# Reading the interface between a minibinder and a restriction endonuclease

The target is a restriction endonuclease, a DNA-cutting enzyme, from the Terrabacteria group. The sequence shown may be just one domain of it.

Target sequence: MPVIRIPDPIYKRLQALAVPFEDTPITVIEKLLNEYEARYQPQQVSETENYRVIEPDAVSNLHHTRVLRAVIGGQEIHQPNWNKIVDAAHEIAIRQGFSVEDLIKLTLSHVVKGEKINSGFHYLPEVNISIQGVDSNLAWRNTLHLMKNLKMPIEIYFEWRDKEGAAYPGEKGKFIWNAK

The site consists mostly of strands and loops. It includes target I117 through H122, with Q132 and G133 nearby, and a charged patch formed by R66, E159 and R161 through E164.

The binder has 70 residues, with two helices joined by a loop.

Starting sequence: NELKEIAREEIKLINQALKEADKIEKRHYKVVREDEKGDGKLAEKVSDLIDAISDFLSDQKKEAKRILKQ

Predicted starting complex, target first:
Amino acid sequence: MPVIRIPDPIYKRLQALAVPFEDTPITVIEKLLNEYEARYQPQQVSETENYRVIEPDAVSNLHHTRVLRAVIGGQEIHQPNWNKIVDAAHEIAIRQGFSVEDLIKLTLSHVVKGEKINSGFHYLPEVNISIQGVDSNLAWRNTLHLMKNLKMPIEIYFEWRDKEGAAYPGEKGKFIWNAK
Amino acid sequence: NELKEIAREEIKLINQALKEADKIEKRHYKVVREDEKGDGKLAEKVSDLIDAISDFLSDQKKEAKRILKQ
Repeated sequence: MPVIRIPDPIYKRLQALAVPFEDTPITVIEKLLNEYEARYQPQQVSETENYRVIEPDAVSNLHHTRVLRAVIGGQEIHQPNWNKIVDAAHEIAIRQGFSVEDLIKLTLSHVVKGEKINSGFHYLPEVNISIQGVDSNLAWRNTLHLMKNLKMPIEIYFEWRDKEGAAYPGEKGKFIWNAK
Repeated sequence: NELKEIAREEIKLINQALKEADKIEKRHYKVVREDEKGDGKLAEKVSDLIDAISDFLSDQKKEAKRILKQ
């Protein structure tokens, strides 16, 4: 049985949430974990679901897809979408020691140093760059290119929306790239 | 039965709405990339809303299709 120390300020917050004469610190913690898991549960990827395994270098039409789950460089992306995946790859590159100038030379994305919010750009304050948003096909291309150069893994689960023009309407696909 | 007929009509309306959402999305991306004076935060919020609408409609269509298979 693990034992933890709870700092007094945090313990008082737990006491404030307790129902008198019914709760203990552990029952309050359990309630909070249950609420978190119910509210923020990542979309679970079932092993029994049929996912099309897409070769990383294969040309695929990703129009009309939505991301279900993404792990980029071993990091789970919260509430993922294609542009957040691109953003994560670029943030990882800088944290791995790339200068912004070297990143601009390497990446297939349009990147500038500092804040730019026009012409489809958005700002990443943690790393002080701005990146132009791209569609899903370019997002995959640009992410794969960068992560190959970083030699870091990619795991993306997605589905095609059930609409005309989707390559496999209503079906699910995955990209797995292991840095060898 | 009556539930399945309602589901069929809902799918028809959803398909029409998804086509219109696609048209709006295409026009929006063109405007965003060409608007040098545009507010990037507003443009991003509009993009997020279009995606949410498409996701909601696609999810509703899945539910209607489930009803048809009962």

Every structure and outcome here comes from computation, and none from measurement. Each design is made from the best so far, called the incumbent, and compared with it. Changes always refer to binder residues.

## The binder's helices and connecting loop

What does D22→N + D55→A do to the starting design? Predicted affinity falls, and the start remains the incumbent. Binder D22, in the first helix, only grazes target H64 and K163, whereas D55, in the second, rests against target R66 and forms a salt bridge with R161. Losing that bridge is a plausible cause, but the changes come together and the variant has no reliable pose.

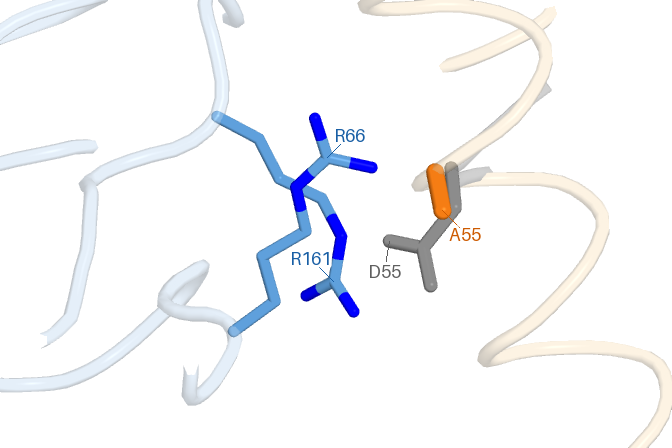
D55→A overlaid on the earlier pose near target R66 and R161, with the old side chain gray, the new one orange and target residues blue. In every panel, a dashed line is a polar contact in that particular model; the description keeps to bonds found in a majority of the models.

How does G38→V fare in the binder's loop? Predicted affinity is about the same, so glycine stays. It lies at the fringe of target I117 and N118. The valine variant cannot be placed with confidence, leaving its contacts unknown.

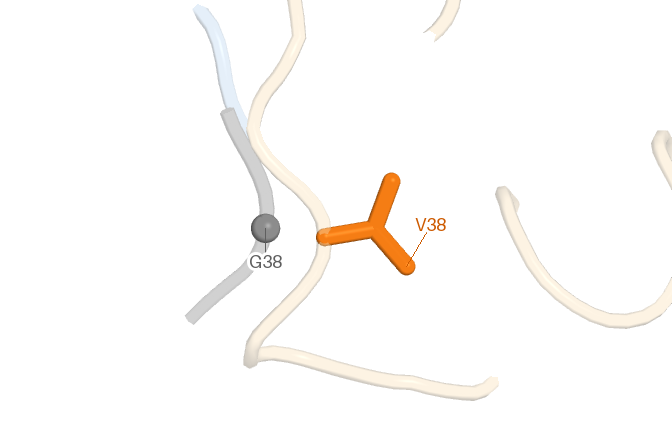
G38→V overlaid on the earlier pose, with no target residue close enough to draw.

What follows from reversing a charge with E44→R? The change is predicted to stabilize the complex, and this design becomes the incumbent. Early in the second helix, the glutamate hardly reaches target H122. Arginine lies against target N83 and H122, hydrogen-bonds to H122 and forms a salt bridge with D87. Its length and positive charge probably suit this surface better.

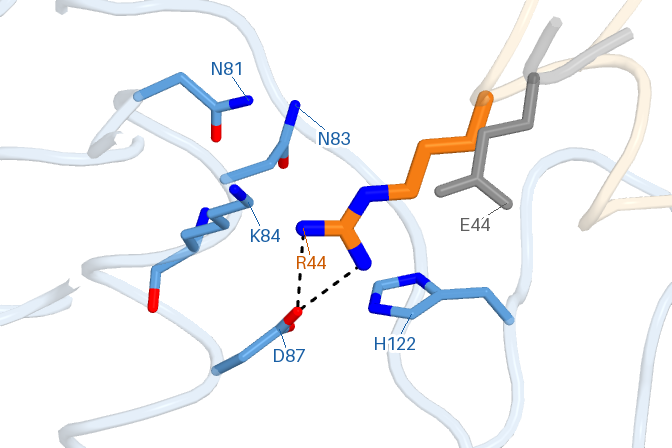
E44→R among target N81, N83, K84, D87 and H122.

## Around target D162 and K163

Does K61→S matter, farther along the second helix? It leaves predicted affinity roughly level and is not kept. Lysine meets target D162 through a salt bridge, packing and a hydrogen bond to its backbone, while serine offers a hydrogen bond. Elsewhere, binder Y29 gains contact with target V134, and binder S58 with target R161, which may offset the lost charge pair.

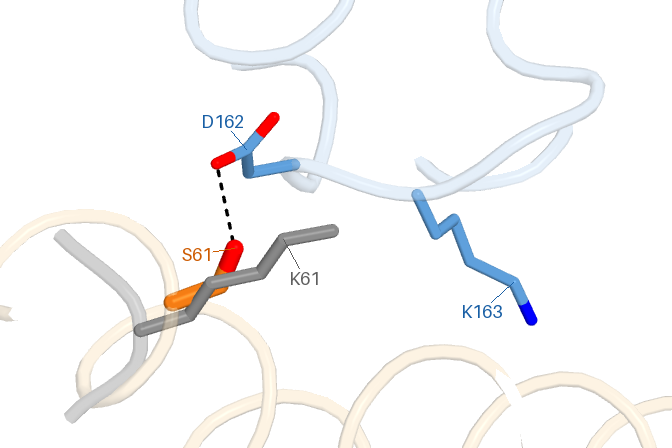
K61→S beside target D162 and K163.

And L18→N, in the first helix? Predicted affinity rises sharply, and N18 joins R44 in the incumbent. Both leucine and asparagine rest against target K163, so the local contact does not explain the gain. Binder S58 now meets target R161 and hydrogen-bonds to the backbone of D162, while binder R44 loses its contact with target N83. Perhaps the polar asparagine lets the helices settle better against this charged loop.

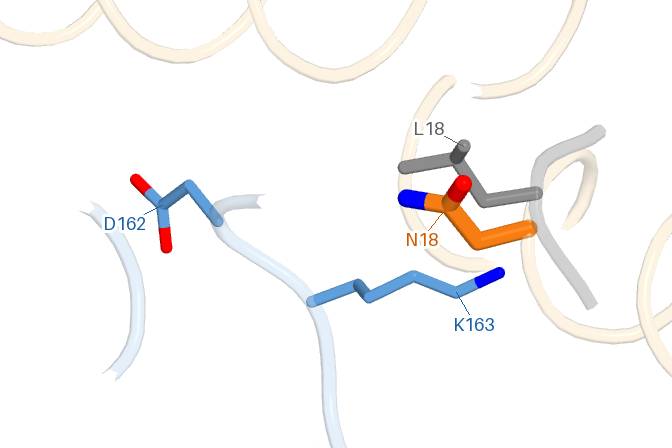
L18→N near target D162 and K163.

## The binder's loop and the start of its second helix

What happens with the larger side chains of G40→V + D48→Y? The modelled complex is about as stable as before, and the incumbent stands. Binder G40 makes a backbone-to-backbone hydrogen bond with target I117, which valine exchanges for packing, possibly an even trade. Binder D48 only brushes target N81, and tyrosine finds no lasting partner.

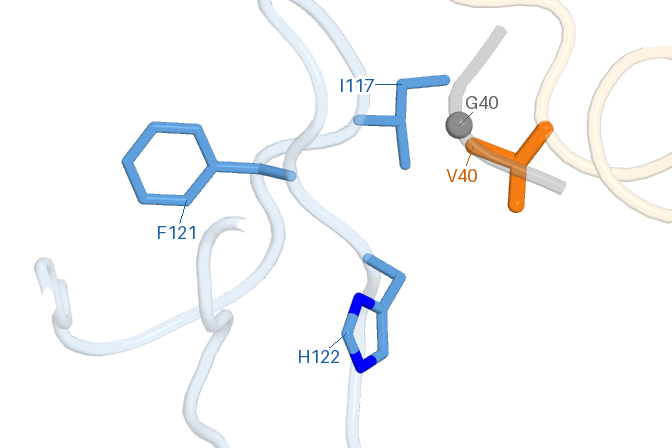
G40→V with target I117, F121 and H122.

Does D48→L alone make a difference? Predicted affinity hardly moves, so aspartate stays. Both side chains merely skim target N81, suggesting that this position contributes little to the interface.

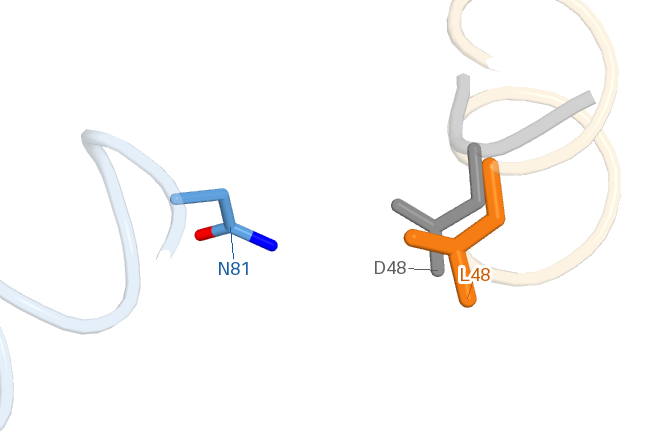
D48→L beside target N81.

How does the binder's loop take K37→H? The change is expected neither to help nor to hurt, and is set aside. Lysine has no consistent target contact, and histidine just reaches target N118. The salt bridge between binder D55 and target R66 disappears without an evident cost.

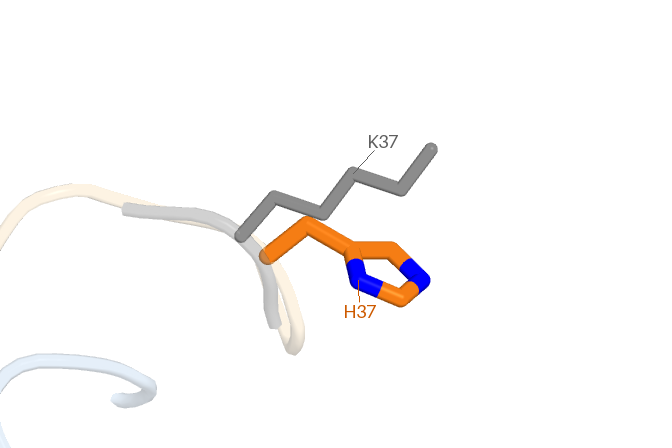
K37→H, with no target residue near enough to be shown.

What about shortening the neighbouring acid with E36→D? Predicted affinity holds steady, and E36 remains. Either residue hydrogen-bonds to target N118 through its own backbone, a contact that needs no particular side chain. Aspartate adds a hydrogen bond to target S119, apparently worth little.

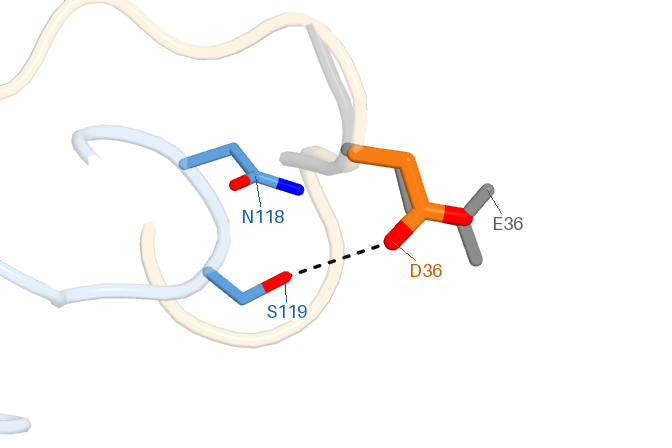
E36→D next to target N118 and S119.

## Facing target R66 and R161

What is the effect of G38→Q + D55→Y? The pair is predicted to destabilize the complex greatly and is dropped. In the incumbent, binder G38 is peripheral, but D55 forms salt bridges with target R66 and R161. A bulky, neutral tyrosine cannot supply that charge pairing. This is a likely explanation, although no dependable pose emerges and the loop change may share the blame.

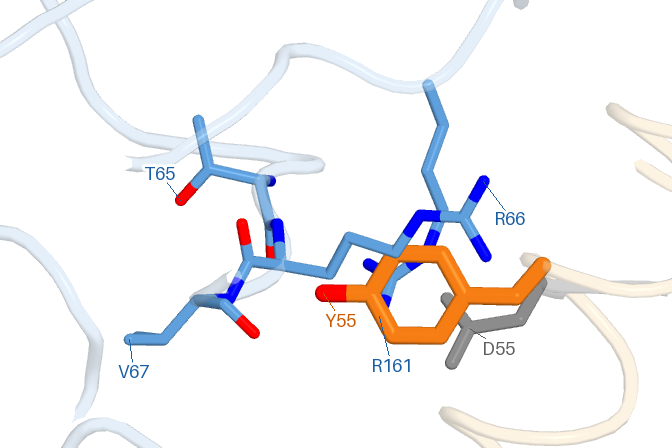
D55→Y overlaid on the earlier pose, with target T65, R66, V67 and R161.

Where does D59→F + K62→R lead? Predicted affinity falls, so neither change is kept. On the second helix, binder D59 pairs with target R66 and binder K62 with target E159, though each also sits near a like charge. Neither replacement holds a steady target contact, and binder D55 loses its bridge to R66. The charges seem to work as a network, which these changes together disrupt.

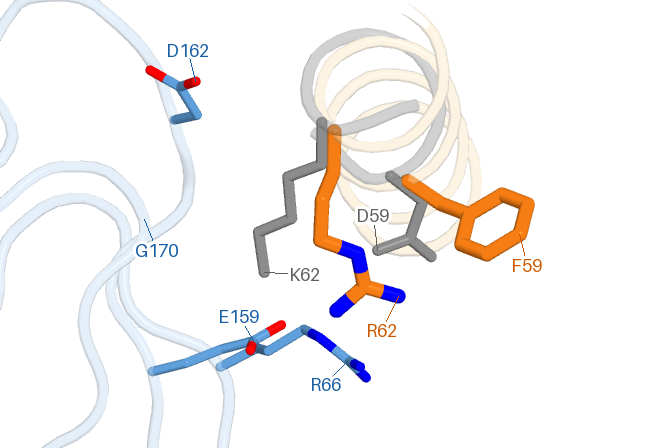
D59→F + K62→R with target R66, E159, D162 and G170.

What does swapping an acid for an amide, D55→Q, do by itself? It is expected to hurt, and D55 stays. Glutamine still lies against target R66 and hydrogen-bonds to both R66 and R161, but the salt bridges are gone. Binder D59 also loses its bridge to R66, and binder V32 its backbone hydrogen bond with target G120. Hydrogen bonding alone appears a poor substitute for negative charge between these arginines.

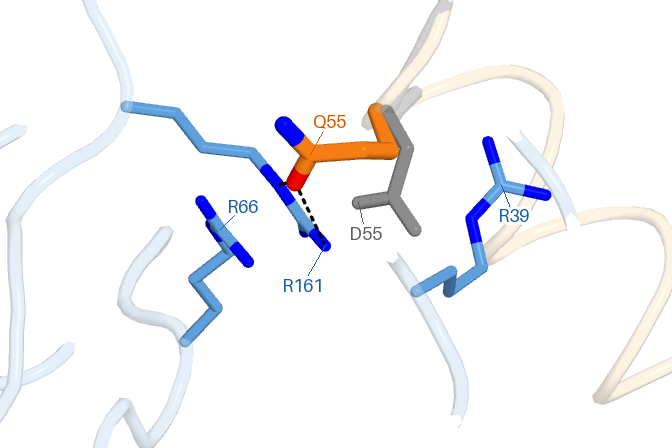
D55→Q with target R39, R66 and R161, the old binder overlaid on the new pose.

How do the small residues of G38→A + D59→G perform? Predicted affinity falls steeply, and the incumbent is unchanged. Binder G38 makes only glancing contact, while glycine at 59 removes a partner of target R66 and may loosen the helix. That points toward position 59, but the changes are not separated and the variant's pose is too uncertain to check.

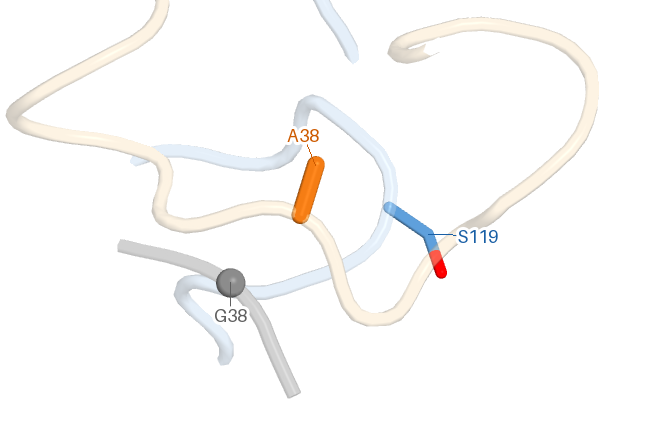
G38→A overlaid on the earlier pose, near target S119.

## The target's loops at G120 and D162

What comes of D35→N + K61→H? Predicted stability is much the same, and neither is carried forward. In the binder's loop, residue 35 keeps its backbone hydrogen bond with target S119. Histidine at 61 gives up the salt bridge to target D162 but stays against it and hydrogen-bonds to its backbone. Binder K62 also gains contact with D162, perhaps compensating.

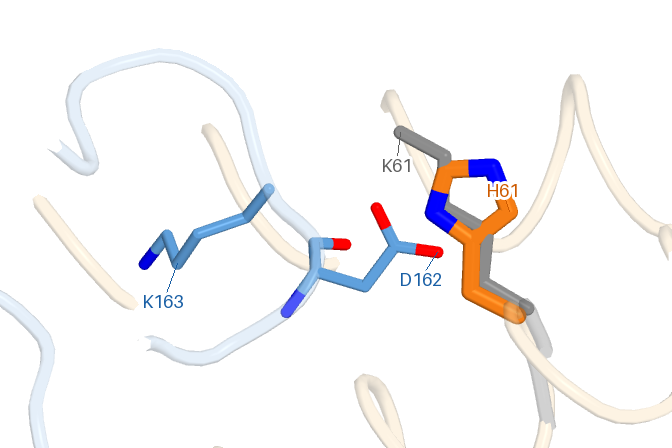
K61→H beside target D162 and K163.

How does R44→Y + K61→S compare? Predicted affinity rises, and both changes enter the incumbent. Tyrosine gives up arginine's salt bridge with target D87 but retains packing and hydrogen bonding with H122. It also lies against target G120 and hydrogen-bonds to the backbones of G120 and G133. Serine trades the salt bridge with target D162 for a hydrogen bond, and binder K62 gains contact there. Since K61→S alone is neutral in an earlier background, tyrosine is the likelier source of the gain, though it is never tested alone.

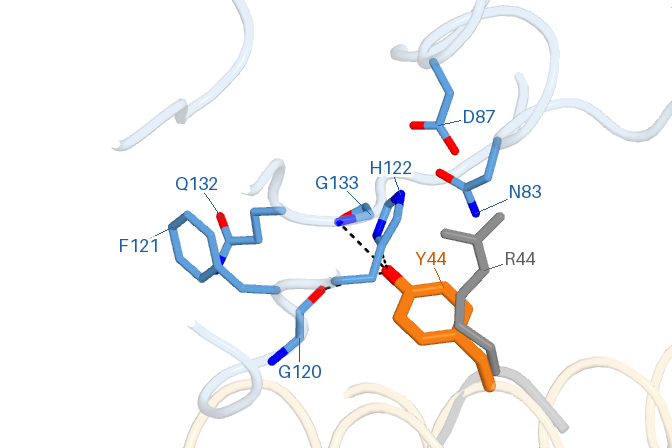
R44→Y among target N83, D87, G120, F121, H122, Q132 and G133.

Does V32→I, late in the first helix, shift the balance? Computed affinity stays about level, so valine is retained. Valine grazes target S119 and G120, whereas isoleucine rests on G120 and makes a backbone hydrogen bond with it. Binder R33 also gains a hydrogen bond to target Q132. The contacts do not explain why these additions bring no benefit.

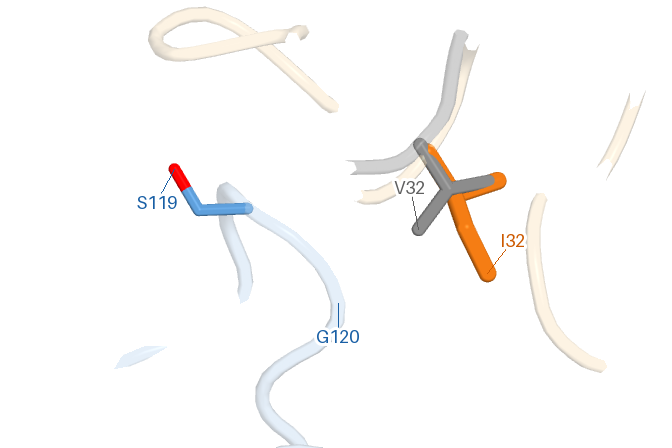
V32→I near target S119 and G120.

What does removing a charge with K62→M do? It has little predicted effect on stability, and lysine stays. Methionine keeps the contact with target D162 but loses both the salt bridge to E159 and the repulsion from R66. Those effects may roughly cancel.

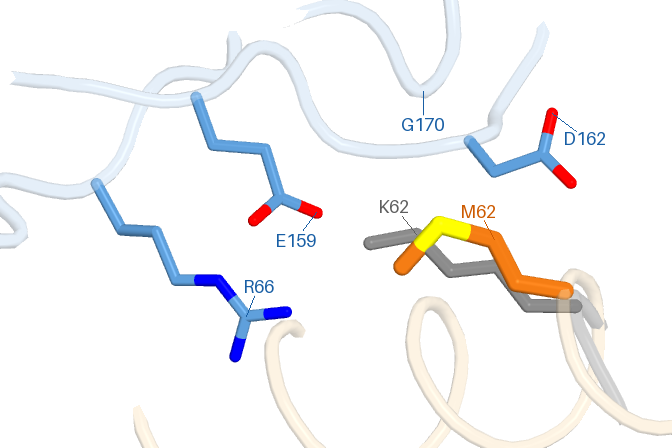
K62→M with target R66, E159, D162 and G170.

## The whole interface

The best design overall carries L18→N + E44→Y + K61→S. Its predicted affinity is far above that of the start, and its interface is modelled with confidence.

Final sequence: NELKEIAREEIKLINQANKEADKIEKRHYKVVREDEKGDGKLAYKVSDLIDAISDFLSDQSKEAKRILKQ

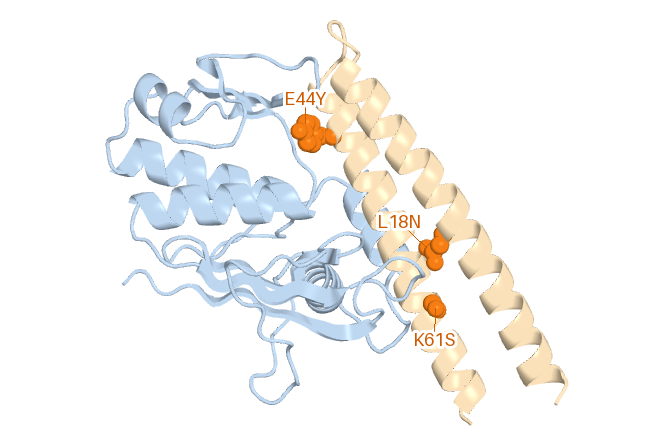
The final complex, with the target pale blue, the binder pale orange and side chains that differ from the start as orange spheres.

The predictions favor a binder that presents acids to target R66 and R161. The evidence is clearest for aspartate at binder position 55. D59 also appears valuable, although it is only replaced alongside other changes. At binder position 44, they favor a large side chain that can both pack against and hydrogen-bond to target H122: arginine over glutamate, and tyrosine, together with S61, over arginine. Beside target K163, asparagine at binder position 18 is strongly preferred to leucine.

Binder residues 35, 36 and 40 hold target I117 through S119 by backbone hydrogen bonds, while binder S58, S61, K62 and K65 surround target D162. Positions 48 and 61 tolerate several side chains, and changes in the binder's loop bring no predicted gain. The predictions argue against removing the acids at 55 and 59, and suggest caution in replacing G38, since no design lacking that glycine has a reliable pose.